The target was a DUF7480 domain-containing protein from Enterobacteriaceae.

Target sequence, possibly a single domain of the protein: MSRKGNDVCMSIHDARDYQPADMGINLRGTPPKEKEFSFSPDLKIVDGALCIPPSYYHFMDGNKYIVEFALHSENNKDEPRNYVVGIGINNTQVYNFPLSDREISRPYGSIDVSE

Starting nanobody, numbered sequentially rather than by an antibody scheme: QVQLVESGGGSVQAGGSLRLSCAASGNTSSLKPVGWFRQAPGKEREGVAALRLIGGIRYYADSVKGRFTVSLDNAKNTVYLQMNSLKPEDTALYYCAADEHFNFNYLLRPDFYDYWGQGTQVTVSA

In silico complex, binder last:
């Protein structure tokens, strides 16, 4: 994924009518029961990109985050898509970092942060 | 405190159907996910299906997709597991579980859940 202005953006392959049903952005290492999730987040996939503006979440320089989200389709209600992505910030640059097996427990796995 | 009570287990021939119930009582307004788990003899407990109570989003293990359906009756504080096209490999002790925290990555993980029912036996004969 990449920075687009001040937004952190992720590419979503074959998005169709899928949109976020929930979203969690937490520092890497946050225990599973301490993670925070927003239901029906005020975020949308536009042209295959899911962008997170600073007004939604402020990613701080020098930190590593695990961004977790589920996408839901009105046309495929029994087929939610689950994602987990490691996103780091270093000198204002957004980068993807690999997740451990314990951090990955999803049908779709991690998605890459585009440059 | 939350209490969970399963019912609806029994014996059925392969191809048959059963409907399990999980009745919740106590301080149920704090619950966020409900999950169904099963444990066959000599195996570890495994996640079968889960429900996010807010929004009604349903999750299934690959082994039961298309055969099992999880649902909620808010008026009765009861979650159901409809099991169709049962196979002998579905034979297990079935548990419902619930938690006050939500993490959609852990919905089928038994170690995430704090509240558990006593279990109800499902036996599927060939």
């Amino acid at each position: 994924m990449s920075r687009k202005g001040n937004d952190v953006c992720m590419s979503i392959h074959d998005a169709r009518d899928y949109q976020p049903a929930d979203m969690g952005i937490n520092l890497r290492g946050t225990p599973p029961k301490e993670k925070e999730f927003s239901f029906s987040p005020d975020l949308k996939i536009v042209d295959g990109a899911l962008c997170i503006p600073p007004s939604y979440y402020h990613f701080m320089d020098g930190n590593k985050y695990i961004v977790e989200f589920a996408l839901h389709s009105e046309n495929n209600k029994d087929e939610p898509r689950n994602y987990v992505v490691g996103i780091g910030i270093n000198n204002t640059q957004v980068y993807n970092f690999p997740l451990s097996d314990r951090e990955i427990s999803r049908p779709y796995g991690s998605i890459d942060v585009s440059e | 405190q939350v209490q969970l009570v399963e019912s609806g287990g029994g014996s059925v021939q392969a191809g048959g159907s059963l409907r399990l119930s999980c009745a919740a009582s106590g301080n149920t307004s704090s619950l966020k996910p409900v999950g169904w788990f099963r444990q066959a003899p000599g195996k570890e407990r495994e996640g079968v299906a889960a429900l996010r109570l807010i929004g009604g989003i349903r999750y299934y293990a690959d082994s039961v997709k298309g055969r099992f359906t999880v649902s909620l009756d808010n008026a009765k504080n009861t979650v159901y597991l409809q099991m169709n096209s049962l196979k002998p490999e579905d034979t297990a002790l079935y548990y419902c579980a619930a938690d006050e925290h939500f993490n959609f990555n852990y919905l089928l993980r038994p170690d995430f859940y704090d509240y558990w029912g006593q279990g109800t036996q499902v036996t599927v004969s060939a």

All the structures and binding outcomes described here were predicted by computation, and none was measured.

## Design 1: P33A, I54S and H101Y

The starting nanobody was the first reference, the design to beat. Its P33 in CDR1 had no steady target contact, I54 in CDR2 lay against target F39, and H101 in CDR3 rested on target K33. Together, P33A, I54S and H101Y were expected to hurt binding. The complex could not be modelled reliably, and no single replacement could be blamed.

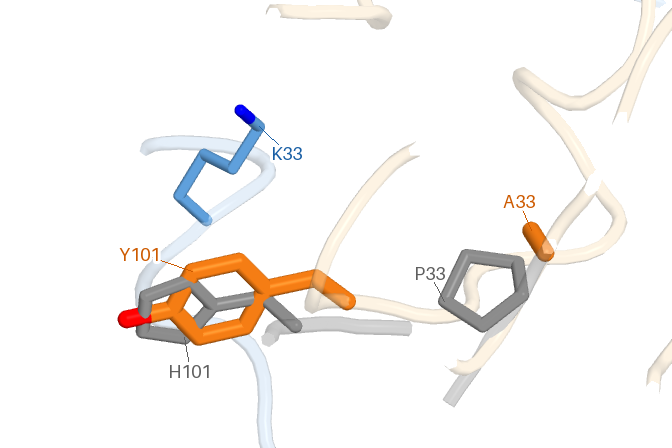
H101Y and P33A are shown with target K33, with old side chains in gray, new ones in orange and target residues in blue. Here and below, any dashes link polar atoms that lie close in one sampled model; the discussion ignores those that don't recur across predictions.

## Design 2: H101P

H101P alone put proline in place of the histidine beside target K33. It was expected to hurt greatly, and no dependable binding arrangement emerged. Proline restricts the backbone and lacks an amide hydrogen, so it may have distorted CDR3 as well as removing a contact.

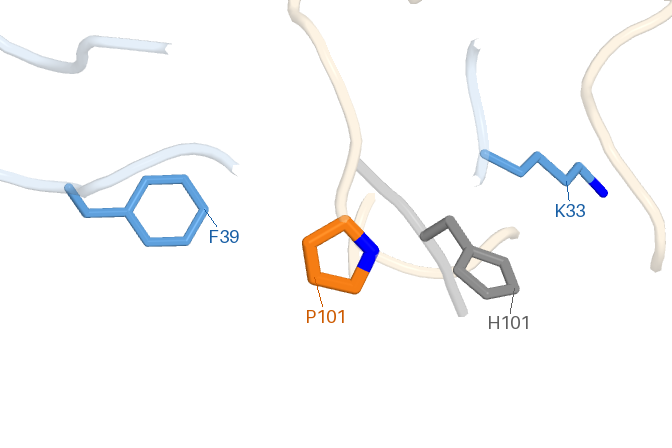
H101P is laid onto the reference pose, with target K33 and F39.

## Design 3: R52Y, H101Q and F104E

Binder R52 in CDR2 formed a salt bridge with target D22 and touched F39, while H101 met target K33. F104 in CDR3 sat among target D22, F37, E68, F69 and N82. Combining R52Y, H101Q and F104E was expected to hurt badly, and the nanobody's placement became uncertain. A glutamate among aromatic and acidic neighbours was a plausible liability, though its effect was not isolated.

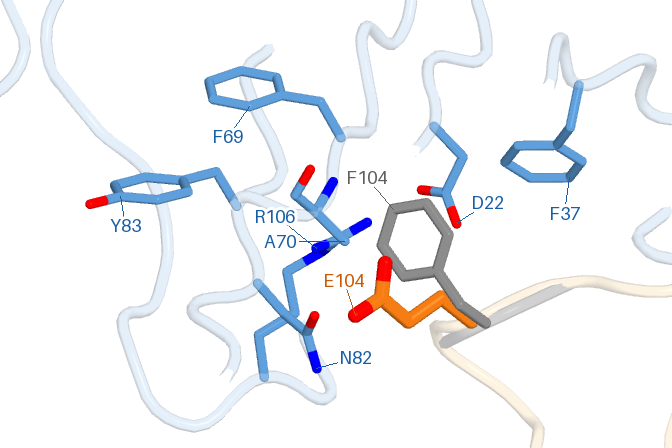
F104E is laid onto the reference pose amid target residues including D22, F37, F69 and N82.

## Design 4: F104L

F104L exchanged the aromatic ring in that same site, around target F37 and F69, for a smaller, branched hydrocarbon. This replacement was expected to help, and the design became the reference.

Leucine kept the contacts with target F37, E68, F69 and N82, left D22 and reached A70. Elsewhere, binder R52 gained a hydrogen bond to the backbone of target A21, binder I57 met A21, and framework residue Y60 bonded to target D78. Leucine probably fitted the hydrophobic site better and let neighbouring parts of the nanobody settle against the target.

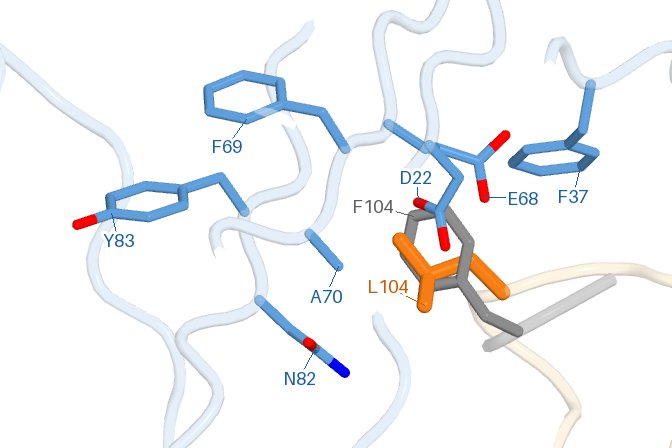
F104L is shown with target residues including F37, E68, F69, A70 and N82.

## Design 5: D99W

Binder D99 in CDR3 formed a salt bridge with K33, on a target helix. D99W was expected to hurt severely and yielded no trustworthy complex. The charge was gone, but the greater difficulty may have been fitting a bulky indole where a short side chain had been.

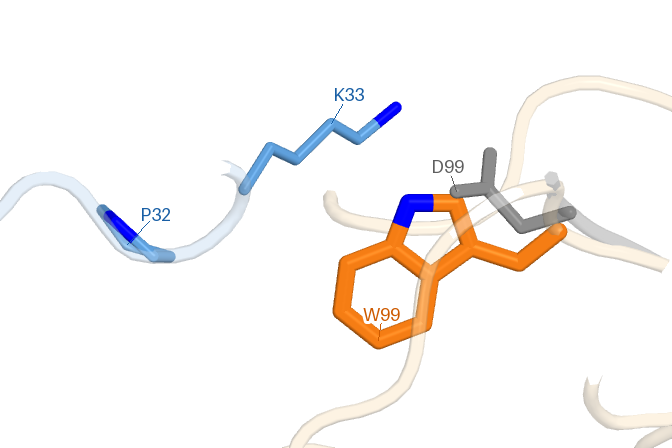
D99W is laid onto the reference pose beside target P32 and K33.

## Design 6: N105S

In the reference, CDR3 residue N105 hydrogen-bonded to the backbone of target E103 and touched target S105. Shortening it by N105S was expected to help, and the reference now carried both F104L and N105S.

The serine bonded through its side chain to target E68, with backbone hydrogen bonds linking it to target E68 and S105. Binder Y59 also gained contact with target N82. The smaller polar residue probably let the loop approach these strand residues closely enough for good hydrogen bonding.

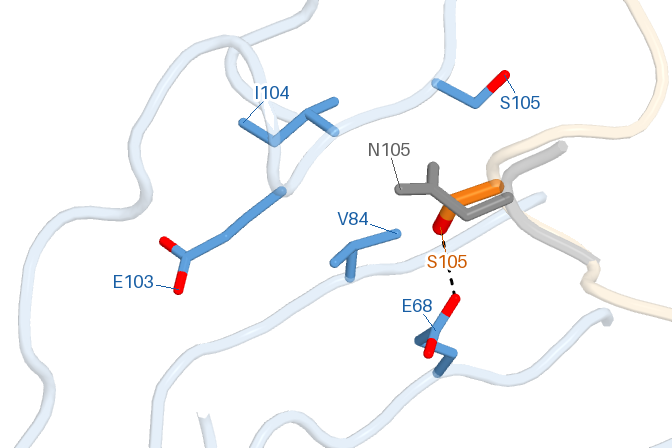
N105S is shown with target E68, V84, E103, I104 and S105.

## Design 7: L104Q

Binder L104 now nestled against target F37, E68, F69 and A70. L104Q, which introduced an amide of broadly similar size, was expected to hurt considerably.

Glutamine still touched target F37, F69 and A70, and added hydrogen bonds to D22 and the backbone of F69. These apparently did not repay the cost of taking a polar group out of water and into a largely hydrophobic site. Binder R109 also came close to target R102, a potentially repulsive pairing.

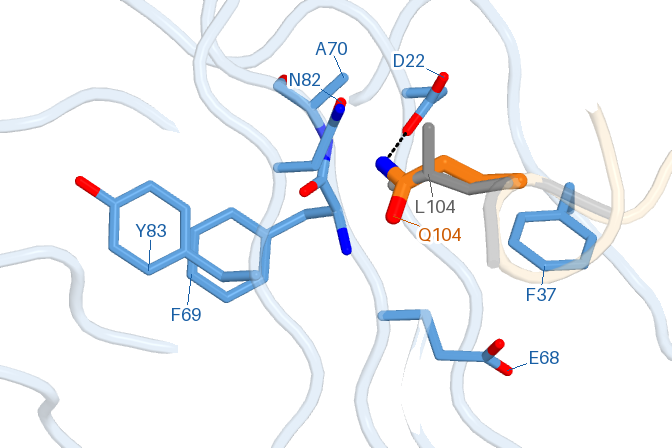
L104Q is shown with target residues including D22, F37, F69 and A70.

## Design 8: Y59L

Y59 in the binder's CDR2 hydrogen-bonded to target D22 and leaned against N82. Y59L was expected to hurt substantially, leaving the docking unresolved. Leucine offered neither the hydroxyl nor the reach of tyrosine, and both may have mattered on this partly polar surface.

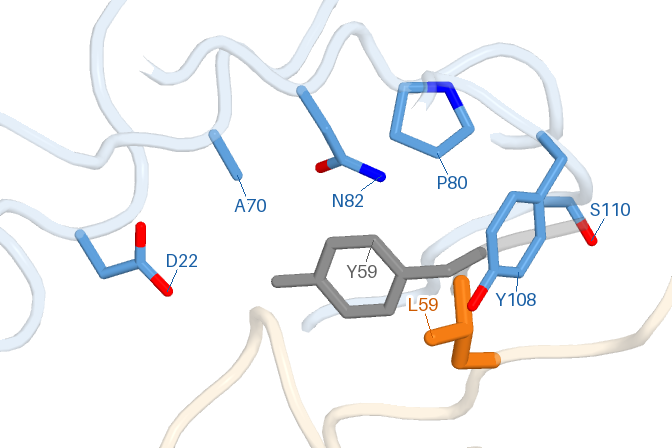
Y59L is shown with target residues including D22, A70, P80 and N82.

## Design 9: Y106W

Binder Y106 in CDR3 lay against target P32 and hydrogen-bonded to the backbone of target R102. Y106W was expected to make little difference, so the reference kept tyrosine.

Tryptophan touched both target residues without that hydrogen bond, and binder Y59 lost contact with target N82. Either aromatic ring seemed able to cover the proline, with the larger surface perhaps offsetting the losses.

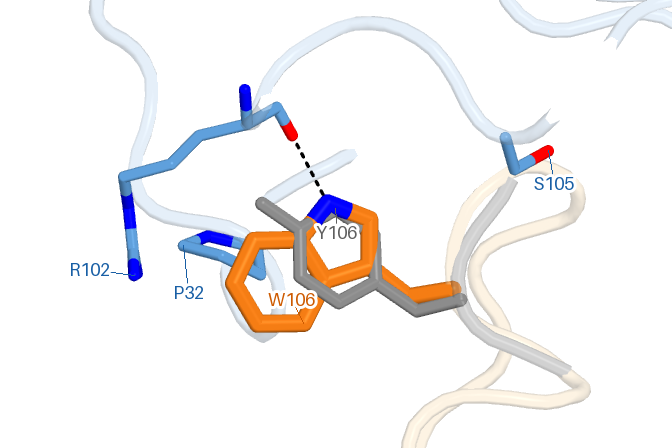
Y106W is shown with target P32, R102 and S105.

## Design 10: I57Q, S105N and L108I

Binder I57 in CDR2 contacted target A21 and H72, binder S105 bonded to target E68 and S105, and L108 in CDR3 only grazed target R106 and P107. The set I57Q, S105N and L108I was expected to hurt sharply, and no binding mode was well supported. Restoring asparagine undid an earlier gain, but the other replacements could also have contributed.

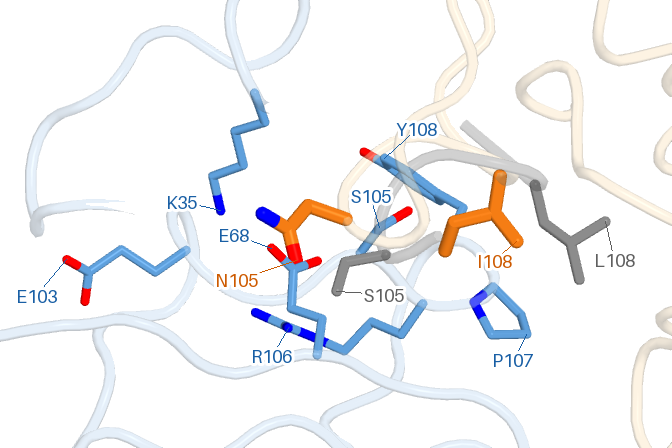
S105N and L108I are laid onto the reference pose, with target residues including E68, S105, R106 and P107.

## Design 11: Y59M, L104Y and F112G

Binder Y59 engaged target D22 and N82, and L104 occupied the site at target F37 and F69. F112 in CDR3 covered target P32 and K33, with a backbone hydrogen bond to K33. Making Y59M, L104Y and F112G together was expected to hurt a great deal, and the complex could not be placed with confidence. Removing the rings at 59 and 112 or crowding the leucine site could each have been responsible.

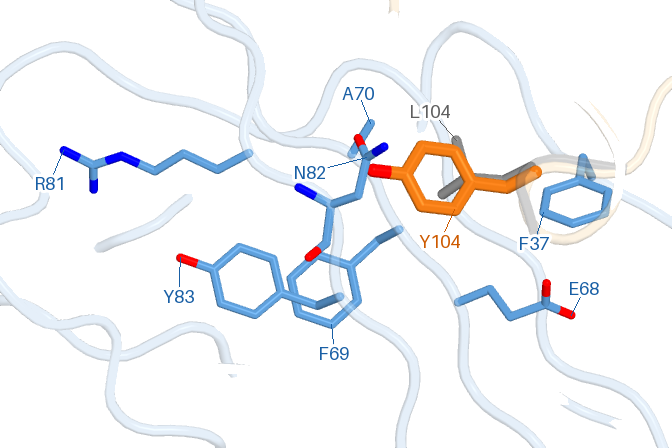
L104Y is laid onto the reference pose amid target residues including F37, E68, F69 and A70.

## Design 12: R52W

Binder R52 paired with target D22, touched F39 and hydrogen-bonded to the backbones of A21 and F39. R52W was expected to hurt markedly.

Tryptophan retained only the contact with target F39. Binder K32 and I54 lost their hold on that ring, and binder I57 left target H72. These wider losses suggested that the rigid indole displaced its neighbours, so the missing salt bridge need not have been the main cause.

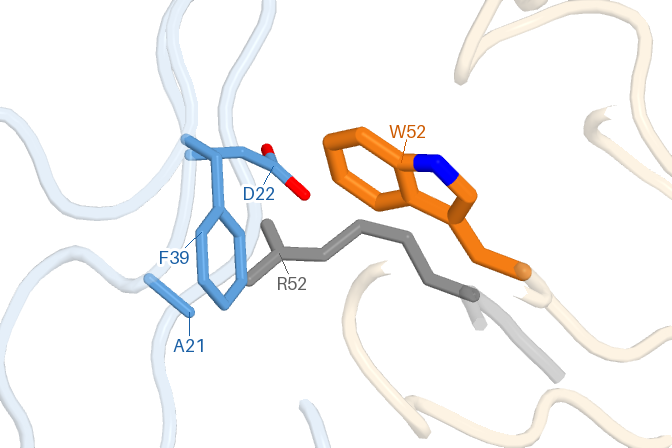
R52W is shown with target A21, D22 and F39.

## Design 13: Y106N

Y106N put a small amide in place of the binder ring that covered target P32 and bonded to the R102 backbone. Unlike tryptophan, asparagine was expected to hurt greatly.

It merely brushed target P32 and S105. Binder I57 and Y59 gained contact with target P80, but I57 left A21, and the hydrogen bonds from Y59 to target D22 and Y60 to target D78 disappeared. A broad aromatic side chain at 106 probably helped to hold the whole interface in position.

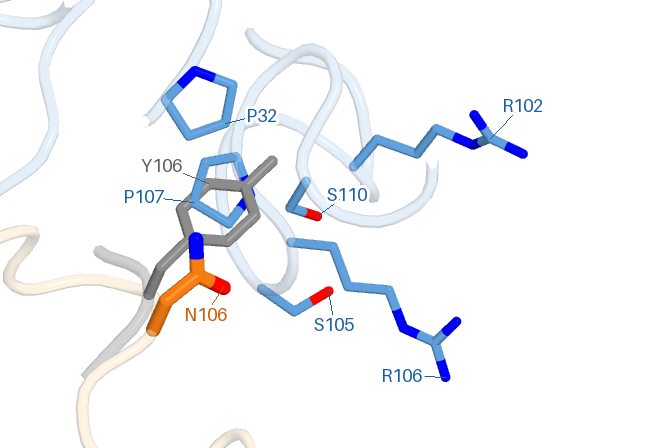
Y106N is shown with target residues including P32, R102 and S105.

## Design 14: L104S

L104S shrank the binder side chain lying against target F37, E68, F69 and A70. It was expected to hurt badly.

Serine hydrogen-bonded to target D22 but lost the leucine's packing, while binder Y59 traded target N82 for P80. As with glutamine, a new hydrogen bond seemed a poor substitute for hydrophobic filling.

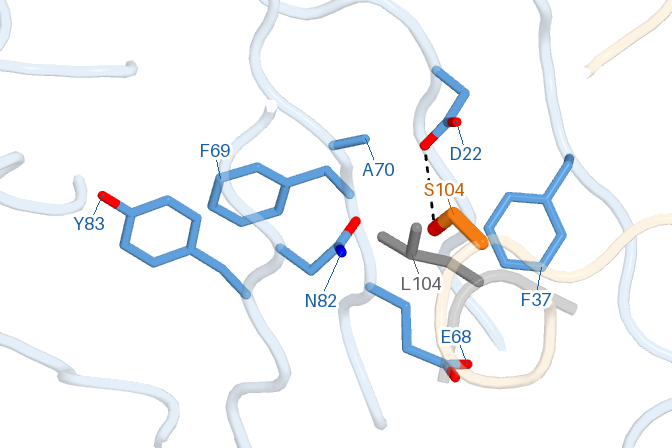
L104S is shown with target residues including D22, F37, F69 and A70.

## Design 15: N103M

N103 in the binder's CDR3 hydrogen-bonded to the backbone of target P32 and rested against F37. N103M was expected to hurt severely. Methionine found no lasting contact with the target. Despite the nearby aromatic ring, this position appeared to need a compact polar group that could bond to the target backbone.

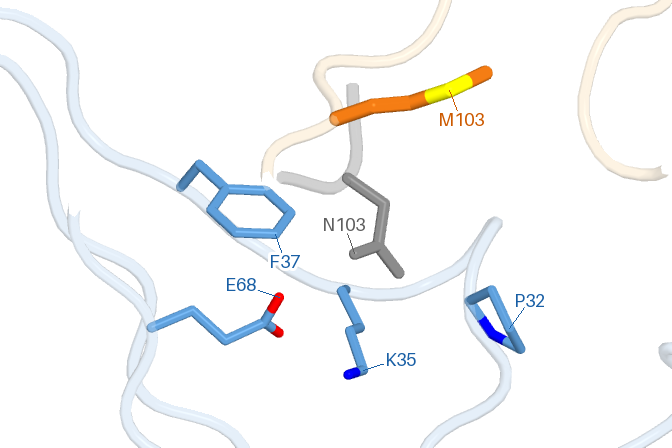
N103M is shown with target P32, K35, F37 and E68.

## Design 16: R52G, I54R and L108W

Binder R52 held its salt bridge with target D22 and its contacts with A21 and F39. Binder I54 also touched target F39, and L108 skimmed target R106 and P107. Together, R52G, I54R and L108W were expected to help, and all were carried into the new reference.

Glycine scarcely reached target D22, but the adjacent binder L53 now lay against target D22, F37 and F39. R54 maintained contact with F39, while binder K32 and F102 lost theirs. W108 settled against target R106 and P107. Glycine may have made room for L53, and the indole offered a broad face to arginine and proline, but no replacement could be credited individually.

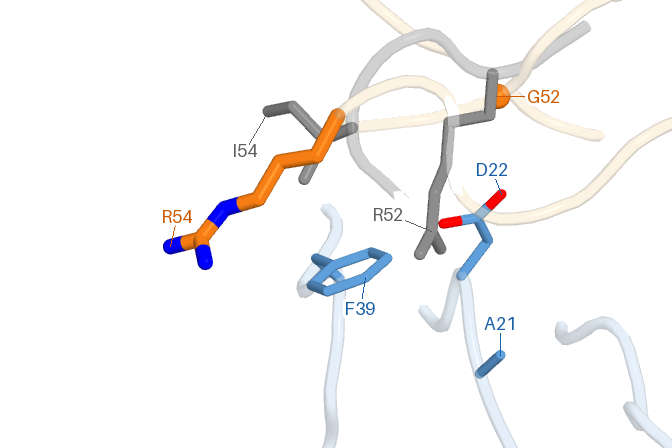
R52G and I54R are shown with target A21, D22 and F39.

## Design 17: D99S

Binder D99 still formed its salt bridge with target K33. D99S was expected neither to help nor to hurt, and the reference was retained.

Serine made no steady target contact, and binder F112 lost its backbone hydrogen bond to K33. The salt bridge thus seemed dispensable, perhaps because binder D114 also paired with that lysine in the reference. This supported bulk as the likelier problem with D99W.

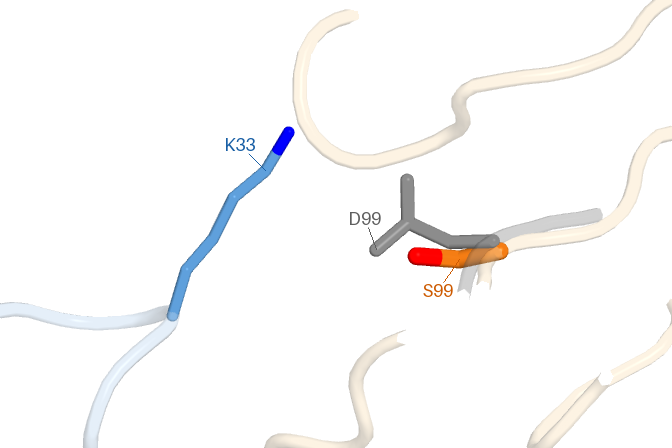
D99S is shown with target K33.

## Design 18: G56K

G56 in the binder's CDR2 made only glancing contact with target F39. G56K was expected to hurt considerably.

Lysine found no stable partner, and the nanobody shifted on the target. Binder I57 moved onto target F39, while R54 left it and L53 lost target D22 and F37. Glycine may have permitted a loop shape that a residue with a side chain could not easily adopt.

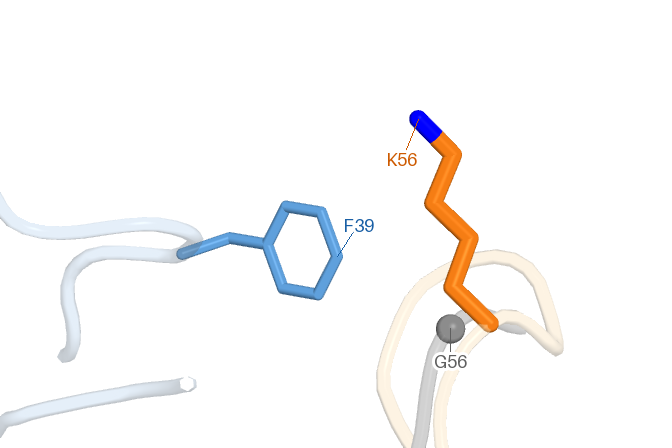
G56K is shown with target F39.

## What the predictions favored

The best nanobody was design 16, which carried R52G, I54R, F104L, N105S and L108W. It had a confidently modelled interface and was expected to bind far better than the starting sequence.

Final sequence: QVQLVESGGGSVQAGGSLRLSCAASGNTSSLKPVGWFRQAPGKEREGVAALGLRGGIRYYADSVKGRFTVSLDNAKNTVYLQMNSLKPEDTALYYCAADEHFNLSYLWRPDFYDYWGQGTQVTVSA

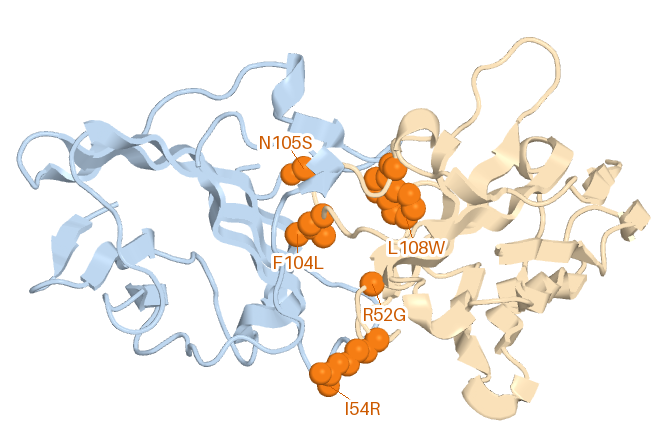
The final complex is shown with the target in pale blue, the binder in pale orange and the side chains that differ from the start as orange spheres.

In CDR3, the predictions favored a medium-sized hydrophobic residue at 104, with leucine against target F37, F69 and A70. They favored polar residues on either side: asparagine at 103 for the backbone of target P32, and serine at 105 for target E68. Position 106 suited an aromatic ring over target P32, either tyrosine or tryptophan. Binder H101, F112 and D114 surrounded target K33, while 99 accepted aspartate or serine.

In CDR2, they favored tyrosine at 59, bonded to target D22, and glycine at 56. G52 and R54, with L53 covering target F37 and F39, were supported only in combination with W108 against target R106 and P107.

The predictions argued against polar residues at 104, tryptophan at 52 or 99, proline at 101, lysine at 56, methionine at 103, and loss of the ring at 59 or 106. Overall, they favored well-fitted nonpolar contacts bordered by hydrogen bonds over extra polar bonds gained at the expense of that fit.